Scientist: The target is a haloacid dehalogenase-like hydrolase from Flavobacteriaceae, and the binder is a nanobody, numbered sequentially along its chain.

Target: MKISFDFDSTLSEPEMQELALKFISKGVDVSVTTSRREKMQGLNFSNEDLFEVTDKLGINRDKVVFTNFNPKYQYLKDFDMHFDDDEVEINDINNFPIKCIGFFFEPKVNTNLEKQY

Starting nanobody: QVQLQESGGGLVQPGGSLRLSCAASGSLFSFYSLGWYRQDPGKGRELVALIKNNDVTVYAGSVKGRFTISRDNAKNTVYLEMSSLKPEDTAVYYCNALAMPSGGNIEDFWGQGTQVTVSS

Predicted structure:
Amino acid sequence: MKISFDFDSTLSEPEMQELALKFISKGVDVSVTTSRREKMQGLNFSNEDLFEVTDKLGINRDKVVFTNFNPKYQYLKDFDMHFDDDEVEINDINNFPIKCIGFFFEPKVNTNLEKQY
Amino acid sequence: QVQLQESGGGLVQPGGSLRLSCAASGSLFSFYSLGWYRQDPGKGRELVALIKNNDVTVYAGSVKGRFTISRDNAKNTVYLEMSSLKPEDTAVYYCNALAMPSGGNIEDFWGQGTQVTVSS
Repeated sequence: MKISFDFDSTLSEPEMQELALKFISKGVDVSVTTSRREKMQGLNFSNEDLFEVTDKLGINRDKVVFTNFNPKYQYLKDFDMHFDDDEVEINDINNFPIKCIGFFFEPKVNTNLEKQY
Repeated sequence: QVQLQESGGGLVQPGGSLRLSCAASGSLFSFYSLGWYRQDPGKGRELVALIKNNDVTVYAGSVKGRFTISRDNAKNTVYLEMSSLKPEDTAVYYCNALAMPSGGNIEDFWGQGTQVTVSS
């Protein structure tokens, strides 16, 4: 089984980190698939926050896929599951003819903030 | 706690047809996908066909146009209609479910496999 997590508002959150650790403890192959850019020529995008989390969880850095804002379903054909807070990405994954199942994660950090969306 | 029961395998002549069935039972409150994998000796299991809970289907290129996956929600059963069978379709066929059992986490469930043999 191969599974993937988005980073921003997903694996960056403690609830998703706990879930990822549960999968890792069962021997599941866990990756990160993020819309972030890895690097542009002559520019250095900061991904230190991402790598701090993946290092802490024991996710190898070569398991981090940067889509550079391309649709995630294009990167997930070999995955069984993907977790993301972006409903558009999840809908695309679930409606495309790949085996991957998208799971929508809504951060439950603050009930008063629920109305911000 | 989820149990998958396969049936319908057997021996068939080239060009023949078979229908595989897989019934899901136990404490299954939701599934996300149901499908069929097959395995040649000494190799990993390869996807043959999969149906998502929204009825999106996925087929391996080698079976597209010859195999049809379908499901019966009332029976929690998935079917694989296999036609124009070839000797290279000979394998053990495994039912697979991605599901969340009651009180559990999302995980894969596997049947025990059924042999399909296409004799030349």

Where is the site?

Colleague: It centers on the target's strand residues Met81, Phe83, Ile101 and Phe103 and the helix and loop spanning Ile93 to Cys100. Nearby are Met1, Asp80 and a helical stretch carrying Lys22, Phe23 and Lys26. All structures and outcomes here are computed, so experiments might disagree. Every swap is made in the nanobody and judged against the baseline, the best design so far.

Scientist: Does the Lys52Leu and Ile106Phe variant bind better or worse than the starting design?

Colleague: Far worse, by prediction, with no reliable pose. In the baseline, CDR2's Lys52 hydrogen-bonds to the target backbone at Ile93, Asn94, Phe96, Ile98 and Cys100, while CDR3's Ile106 rests against target Met81 and Phe103. Leucine's side chain cannot donate those bonds, a plausible cause, though the bulkier Phe106 may contribute.

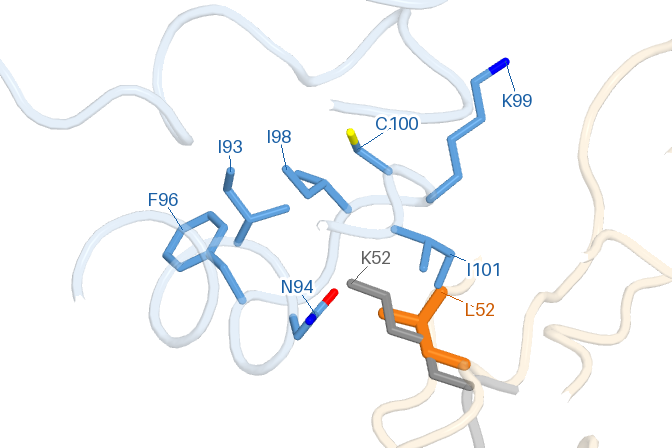
Lys52Leu overlaid on the baseline pose near target Ile93, Asn94 and Phe96, with the old side chain gray, the new orange and target residues blue. These views use one predicted model apiece and draw its polar contacts as dashes; some don't hold up in repeat predictions, and the text doesn't count them.

Scientist: In what direction, if any, would Asn54Tyr with Leu98Phe move binding?

Colleague: Sharply downward in the model, which finds no dependable placement. The binder's Asn54 hydrogen-bonds to target Asn95 and the Asn94 backbone, and its Leu98 lies against target Met81 and Ile101. Aromatic rings may be too large for either spot.

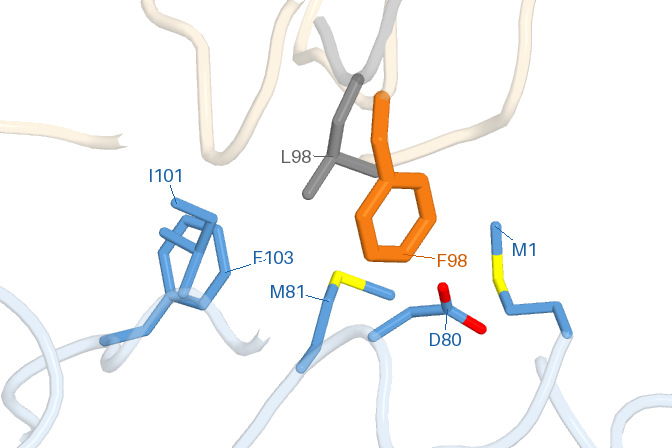
Leu98Phe overlaid on the baseline pose near target Met81 and Ile101.

Scientist: Does the Ser33Leu, Val58Leu and Leu98Gly variant show enhanced affinity?

Colleague: No, predicted affinity is greatly diminished, and the pose is uncertain. Ser33 in CDR1 normally touches target Ile101, and Val58 in CDR2 meets target Pro97 and Ile98. Leucines could crowd both places, while glycine removes the binder's greasy Leu98 side chain altogether.

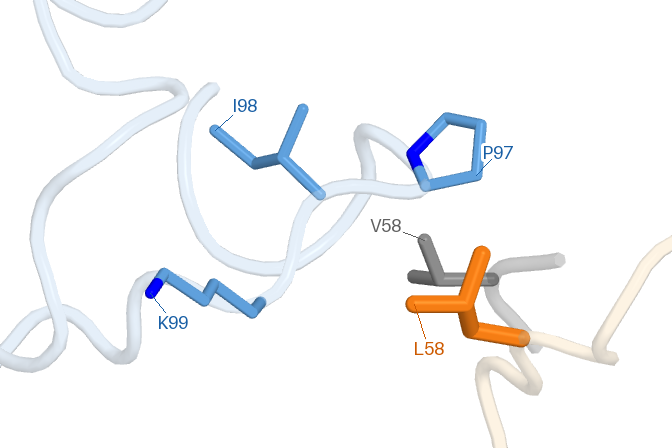
Val58Leu beside target Pro97, Ile98 and Lys99.

Scientist: What is your verdict on Tyr32Leu, Lys52Gly and Thr57Val: help, hindrance or neither?

Colleague: A major predicted hindrance, leaving no convincing complex. The binder gives up Lys52's bonding amine and the Tyr32 ring that covers target Ile101 and Phe103. Its Thr57 only grazes target Pro97, so I suspect the other swaps more.

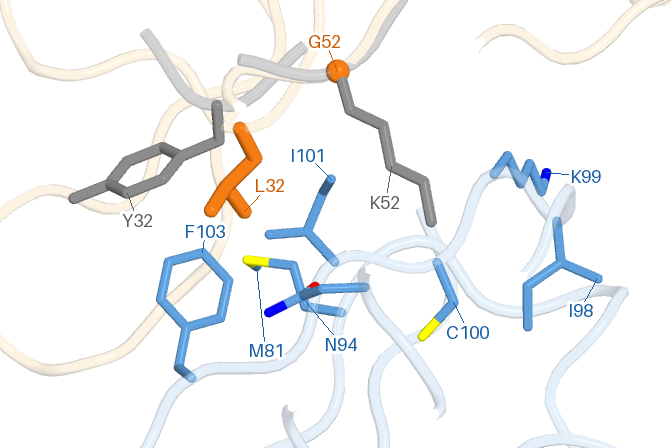
Lys52Gly and Tyr32Leu overlaid on the baseline pose near target Cys100, Ile101 and Phe103.

Scientist: Would Thr57Val with Ile106Val make a stronger or weaker binder?

Colleague: A much weaker one, as modelled. Val57 brushes target Pro97 just as threonine does. Val106, however, loses contact with target Met81 and Phe103 and only skims Phe23. Being one carbon shorter, it probably fills this hydrophobic patch less well.

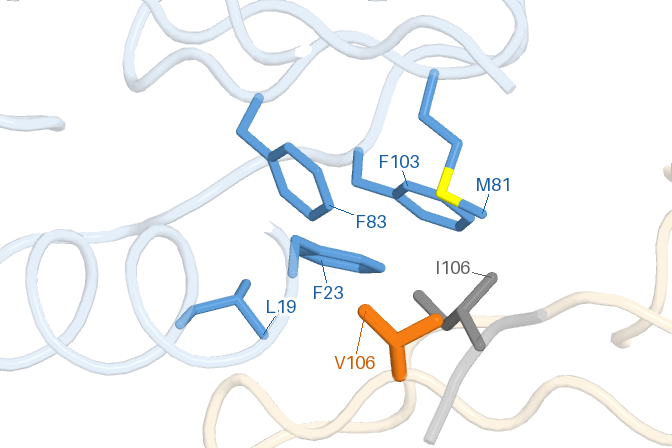
Ile106Val near target Phe23, Met81 and Phe103.

Scientist: Before I order Lys52His with Asp108Thr, does it hurt binding?

Colleague: Yes, predicted binding suffers badly. His52 still touches target Ile101, but of the backbone bonds it keeps only the one to Ile98. The pose shifts, and the binder's Asn54 loses its bond to target Asn95. Thr108 retains the contact with target Met1. Histidine seems unable to replace lysine's long reach and charged tip.

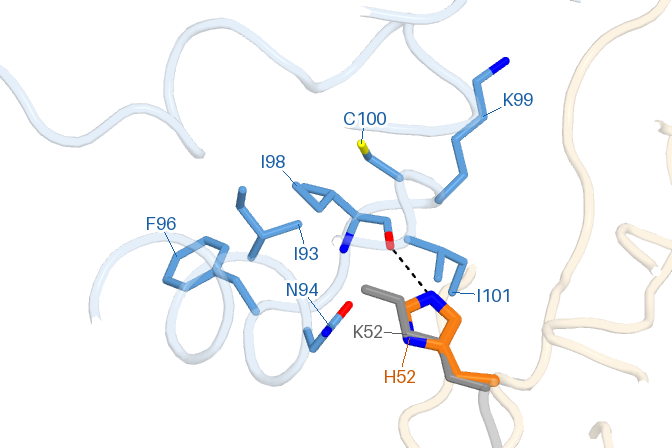
Lys52His near target Ile93, Asn94, Ile98 and Ile101.

Scientist: Is binding better or worse with Tyr32Phe, Ser33Glu and Val56Asp?

Colleague: Much worse in the prediction, without a settled pose. Phe32 preserves the ring, but the other swaps put acids where the binder lies against target Ile101 and Asn95. Stripping water from those charges could be costly.

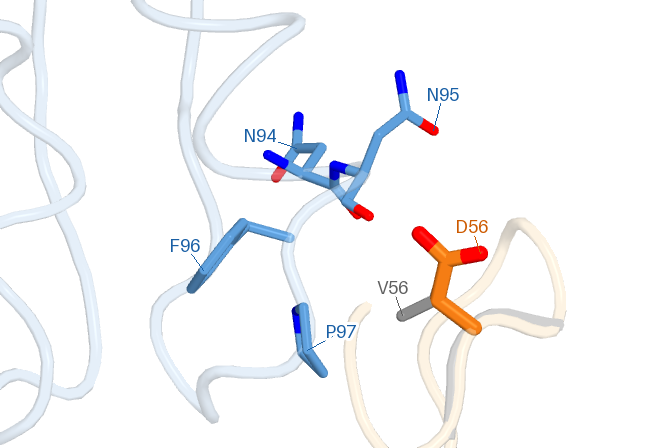
Val56Asp overlaid on the baseline pose near target Asn94 and Asn95.

Scientist: Which way would Gly104Leu with Asn105Met move binding?

Colleague: Upward, the model predicts, so this variant becomes the baseline. In CDR3, Asn105 only brushes target Lys26, whereas Met105 nestles against Lys22, Phe23 and Lys26. Methionine suits an aromatic ring flanked by lysines' greasy stems. The binder's Ile106 also gains target Phe83. Position 104 makes no lasting contact either way, though leucine might shape the loop.

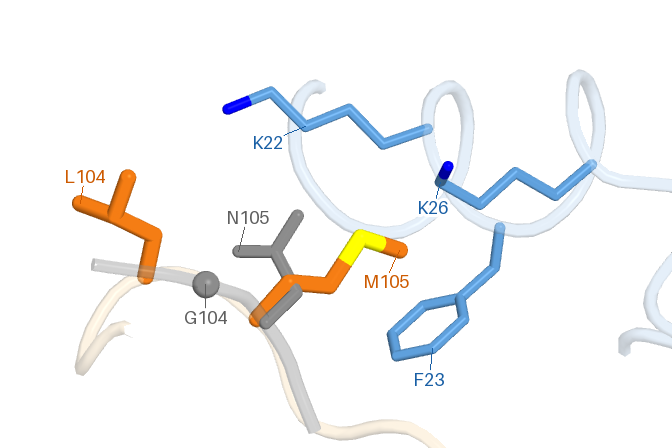
Asn105Met and Gly104Leu near target Lys22, Phe23 and Lys26.

Scientist: Do Ser33Asp, Leu50Thr and Ile106Ala enhance affinity over that baseline?

Colleague: No, computed affinity falls steeply, and no pose is trustworthy. Alanine likely cannot cover target Met81, Phe83 and Phe103 as isoleucine does. The variant also puts an acid by target Ile101 and shortens the binder's Leu50, which leans on target Lys99.

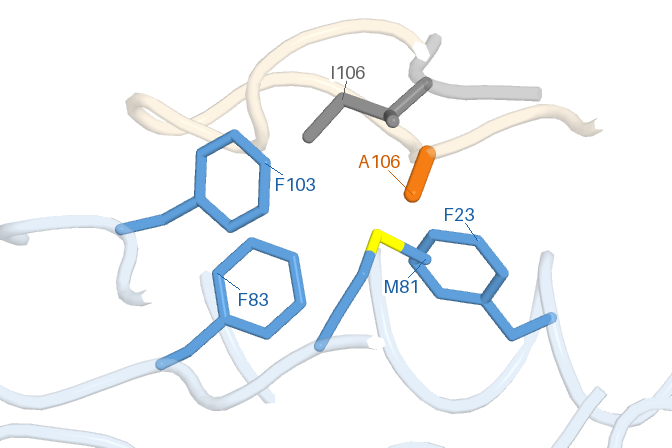
Ile106Ala overlaid on the baseline pose near target Met81, Phe83 and Phe103.

Scientist: Are Met105Asp and Asp108Gln together a help or a hindrance?

Colleague: A hindrance, by prediction. Asp105 trades methionine's packing for a salt bridge to target Lys22, and Gln108 hardly reaches target Met1. The binder's Met100 and Ile106 gain contacts, but Tyr32 leaves target Ile101 and Phe103, and Lys52 loses its bond to target Asn94. Those losses may outweigh the gains.

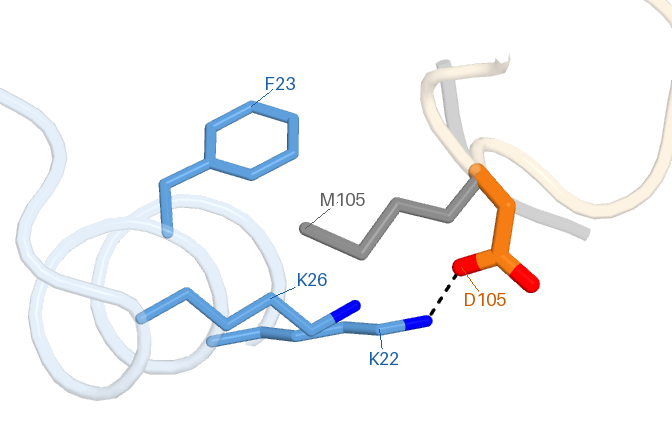
Met105Asp beside target Lys22, Phe23 and Lys26.

Scientist: Would you call the Leu50Asn, Leu98Val and Ile106Leu variant stronger or weaker?

Colleague: Far weaker in the model, with no secure placement. The binder's positions 98 and 106 stay hydrophobic, so their exact shape against target Met81 may matter. Alternatively, polar Asn50 may be a poor substitute for leucine along target Lys99.

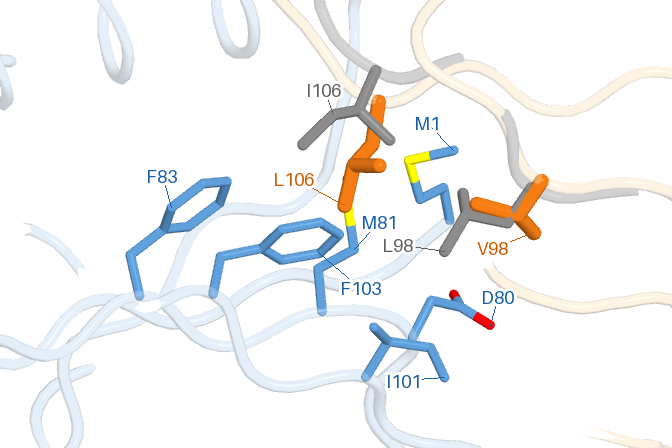
Ile106Leu and Leu98Val overlaid on the baseline pose near target Met81, Ile101 and Phe103.

Scientist: Would Ser33Thr, Thr57Asn and Asp108Tyr hurt binding?

Colleague: Yes, it is predicted to suffer. Thr33 still meets target Ile101, Asn57 still grazes target Pro97, and Tyr108 keeps target Met1 while adding packing and a hydrogen bond with Asp80. These contacts don't explain the drop.

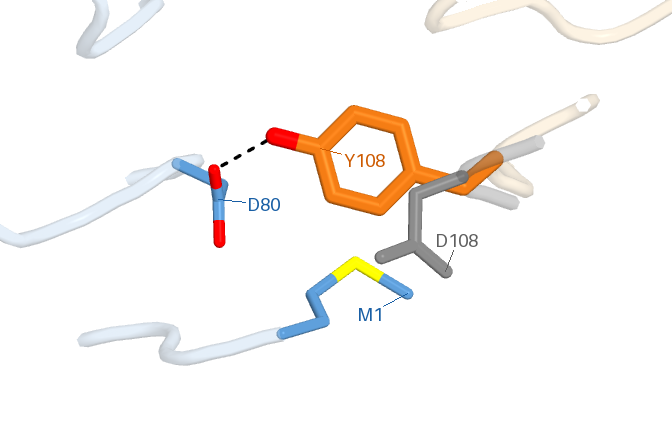
Asp108Tyr beside target Met1 and Asp80.

Scientist: Does Tyr32Phe with Leu50Phe bind better or worse?

Colleague: Far worse, as computed, and the docking is unresolved. Phe32 sheds only a hydroxyl near target Ile101 and Phe103, whereas Phe50 brings a rigid ring to where leucine meets target Lys99. Crowding there is my guess.

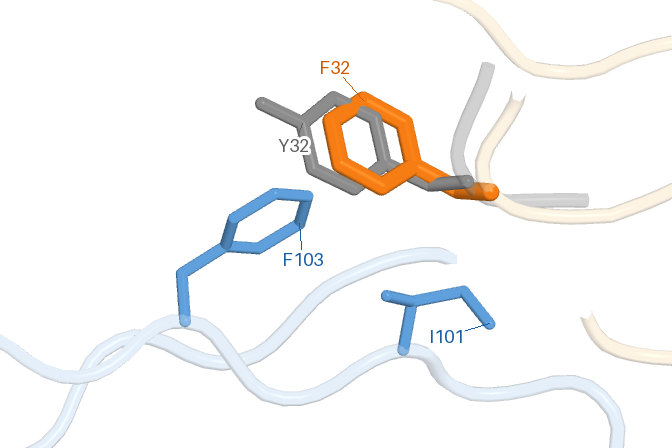
Tyr32Phe beside target Ile101 and Phe103.

Scientist: Where would Leu98Ile with Ile106Val take binding?

Colleague: Downward, by prediction. Ile98 in the binder keeps target Met81 but loses Ile101, and Val106 keeps target Met81 and Phe103 but loses Phe83. Even these conservative swaps appear to leave the hydrophobic surface less well covered.

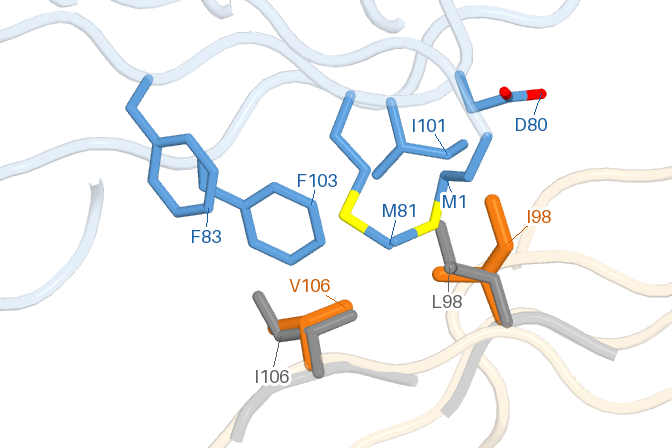
Ile106Val and Leu98Ile near target Met81, Phe83, Ile101 and Phe103.

Scientist: Is affinity enhanced by Ser30Arg, Tyr32Phe and Met105Asn?

Colleague: No, predicted affinity is comparable, and the baseline stays. Position 30 makes no stable contact before or after. Phe32 covers target Ile101 and Phe103 as tyrosine does, so the hydroxyl looks dispensable. Asn105 gives up target Lys22, Phe23 and Lys26 without an evident net cost, which cautions against crediting methionine alone for the earlier gain.

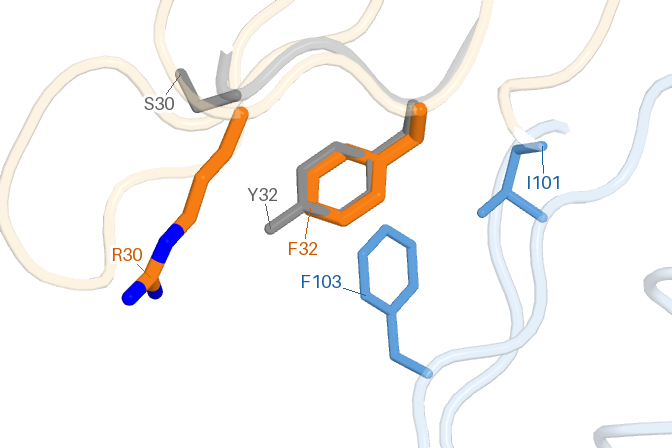
Tyr32Phe and Ser30Arg, with target Ile101 and Phe103.

Scientist: What is the verdict on Ser33Phe, Lys52Ile and Ile106Met?

Colleague: A severe hindrance in the model, which yields no credible pose. Isoleucine cannot reproduce the binder's Lys52 bonds to the target backbone. Phe33 may also crowd target Ile101, and Met106 changes the shape facing target Met81, Phe83 and Phe103. Their effects can't be separated.

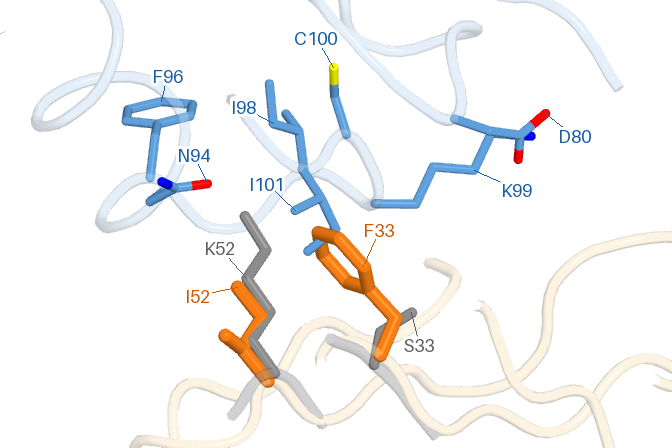
Lys52Ile and Ser33Phe overlaid on the baseline pose near target Ile98, Cys100 and Ile101.

Scientist: Would Tyr32Phe, Asn53Ser and Asp108Gln give a stronger or weaker binder?

Colleague: Stronger, by prediction, and all three swaps enter the baseline. Phe32 retains target Ile101 and Phe103, and position 53 still has no persistent contact. Gln108 keeps target Met1 and adds a hydrogen bond to Asp80. Replacing an acid near another acid with a neutral donor makes chemical sense. Still, Gln108 also appears in the weaker variant with Asp105, where it lacks that bond, so any benefit may depend on context.

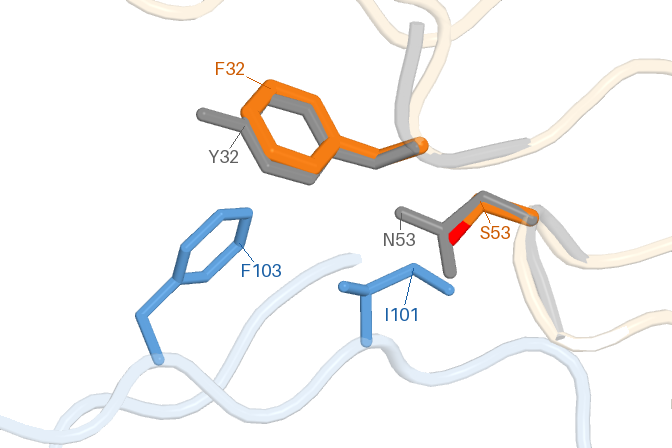
Tyr32Phe and Asn53Ser, with target Ile101 and Phe103.

Scientist: If I order Phe31Ile with Met105Asp, does binding suffer?

Colleague: No, it is essentially neutral in the prediction, so the baseline holds. Neither residue at 31 engages the target consistently. Asp105 forms salt bridges with target Lys22 and Lys26, perhaps offsetting the loss of methionine's packing and of the contact between binder Ile106 and target Phe83.

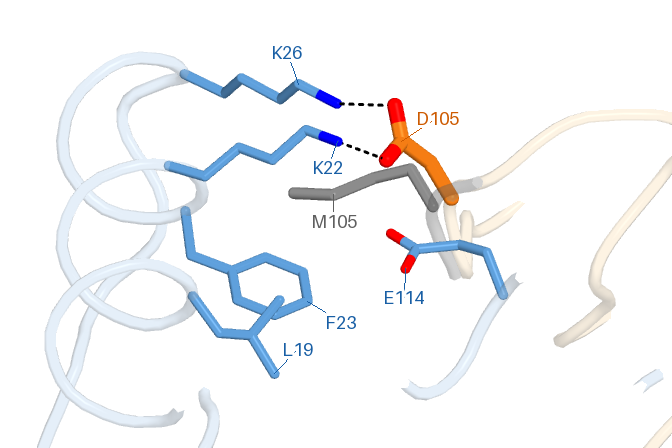
Met105Asp near target Lys22, Phe23 and Lys26.

Scientist: Does the Lys52Tyr, Met105Trp and Ile106Val variant bind better or worse?

Colleague: Predicted binding drops heavily, with no well-defined pose. A tyrosine hydroxyl is unlikely to replace lysine's network along the target backbone. Valine again trims the side chain facing target Met81, and tryptophan adds bulk where methionine meets target Phe23.

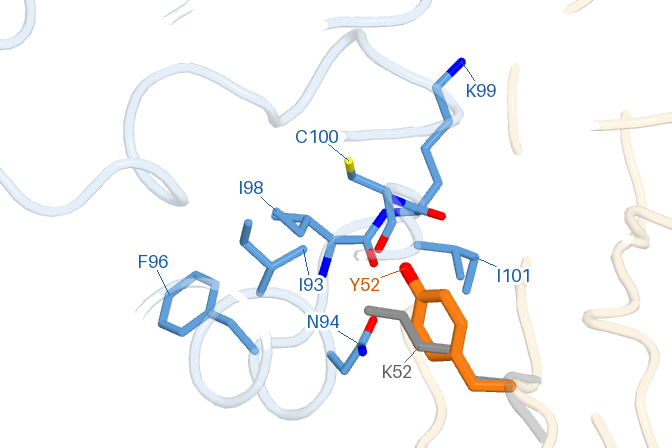
Lys52Tyr overlaid on the baseline pose near target Ile93, Asn94, Phe96 and Cys100.

Scientist: Which design comes out best overall?

Colleague: The one carrying Tyr32Phe, Asn53Ser, Gly104Leu, Asn105Met and Asp108Gln. It is predicted to bind better than the start, with a confidently modelled interface.

Final nanobody: QVQLQESGGGLVQPGGSLRLSCAASGSLFSFFSLGWYRQDPGKGRELVALIKSNDVTVYAGSVKGRFTISRDNAKNTVYLEMSSLKPEDTAVYYCNALAMPSGLMIEQFWGQGTQVTVSS

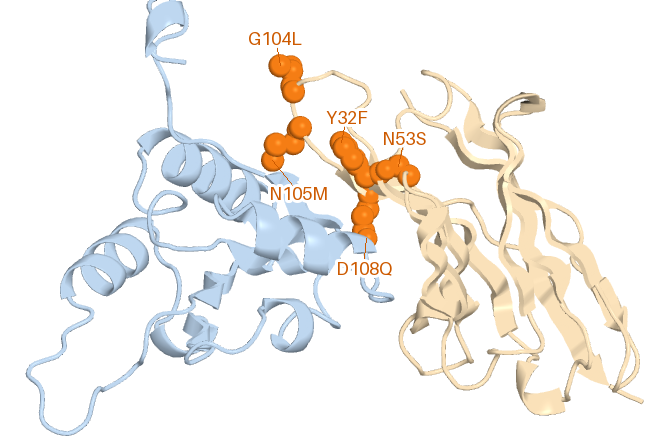
The whole final complex, with the target pale blue, the binder pale orange and side chains differing from the start as orange spheres.

Scientist: So what does this target want from a binder?

Colleague: The predictions favor a polar anchor beside closely fitted hydrophobic packing, though swaps always come in groups, so each residue's role is inferred. The anchor is the binder's Lys52, bonding to the target backbone between Ile93 and Cys100, supported by Asn54. Binder Leu50, Val56 and Val58 pack along the same stretch. The target's strand surface of Met81, Phe83, Ile101 and Phe103 is best served by the binder's Leu98 and Ile106, an aromatic ring at 32 and a small serine at 33.

The edge looks more forgiving. With Leu104 in place, the predictions accept methionine at binder position 105 and, in some combinations, aspartate or asparagine, while neutral Gln108 can bond to target Asp80. They favor avoiding any replacement of Lys52, any reshaping of Leu50, Leu98 or Ile106, and bulk or negative charge at 33.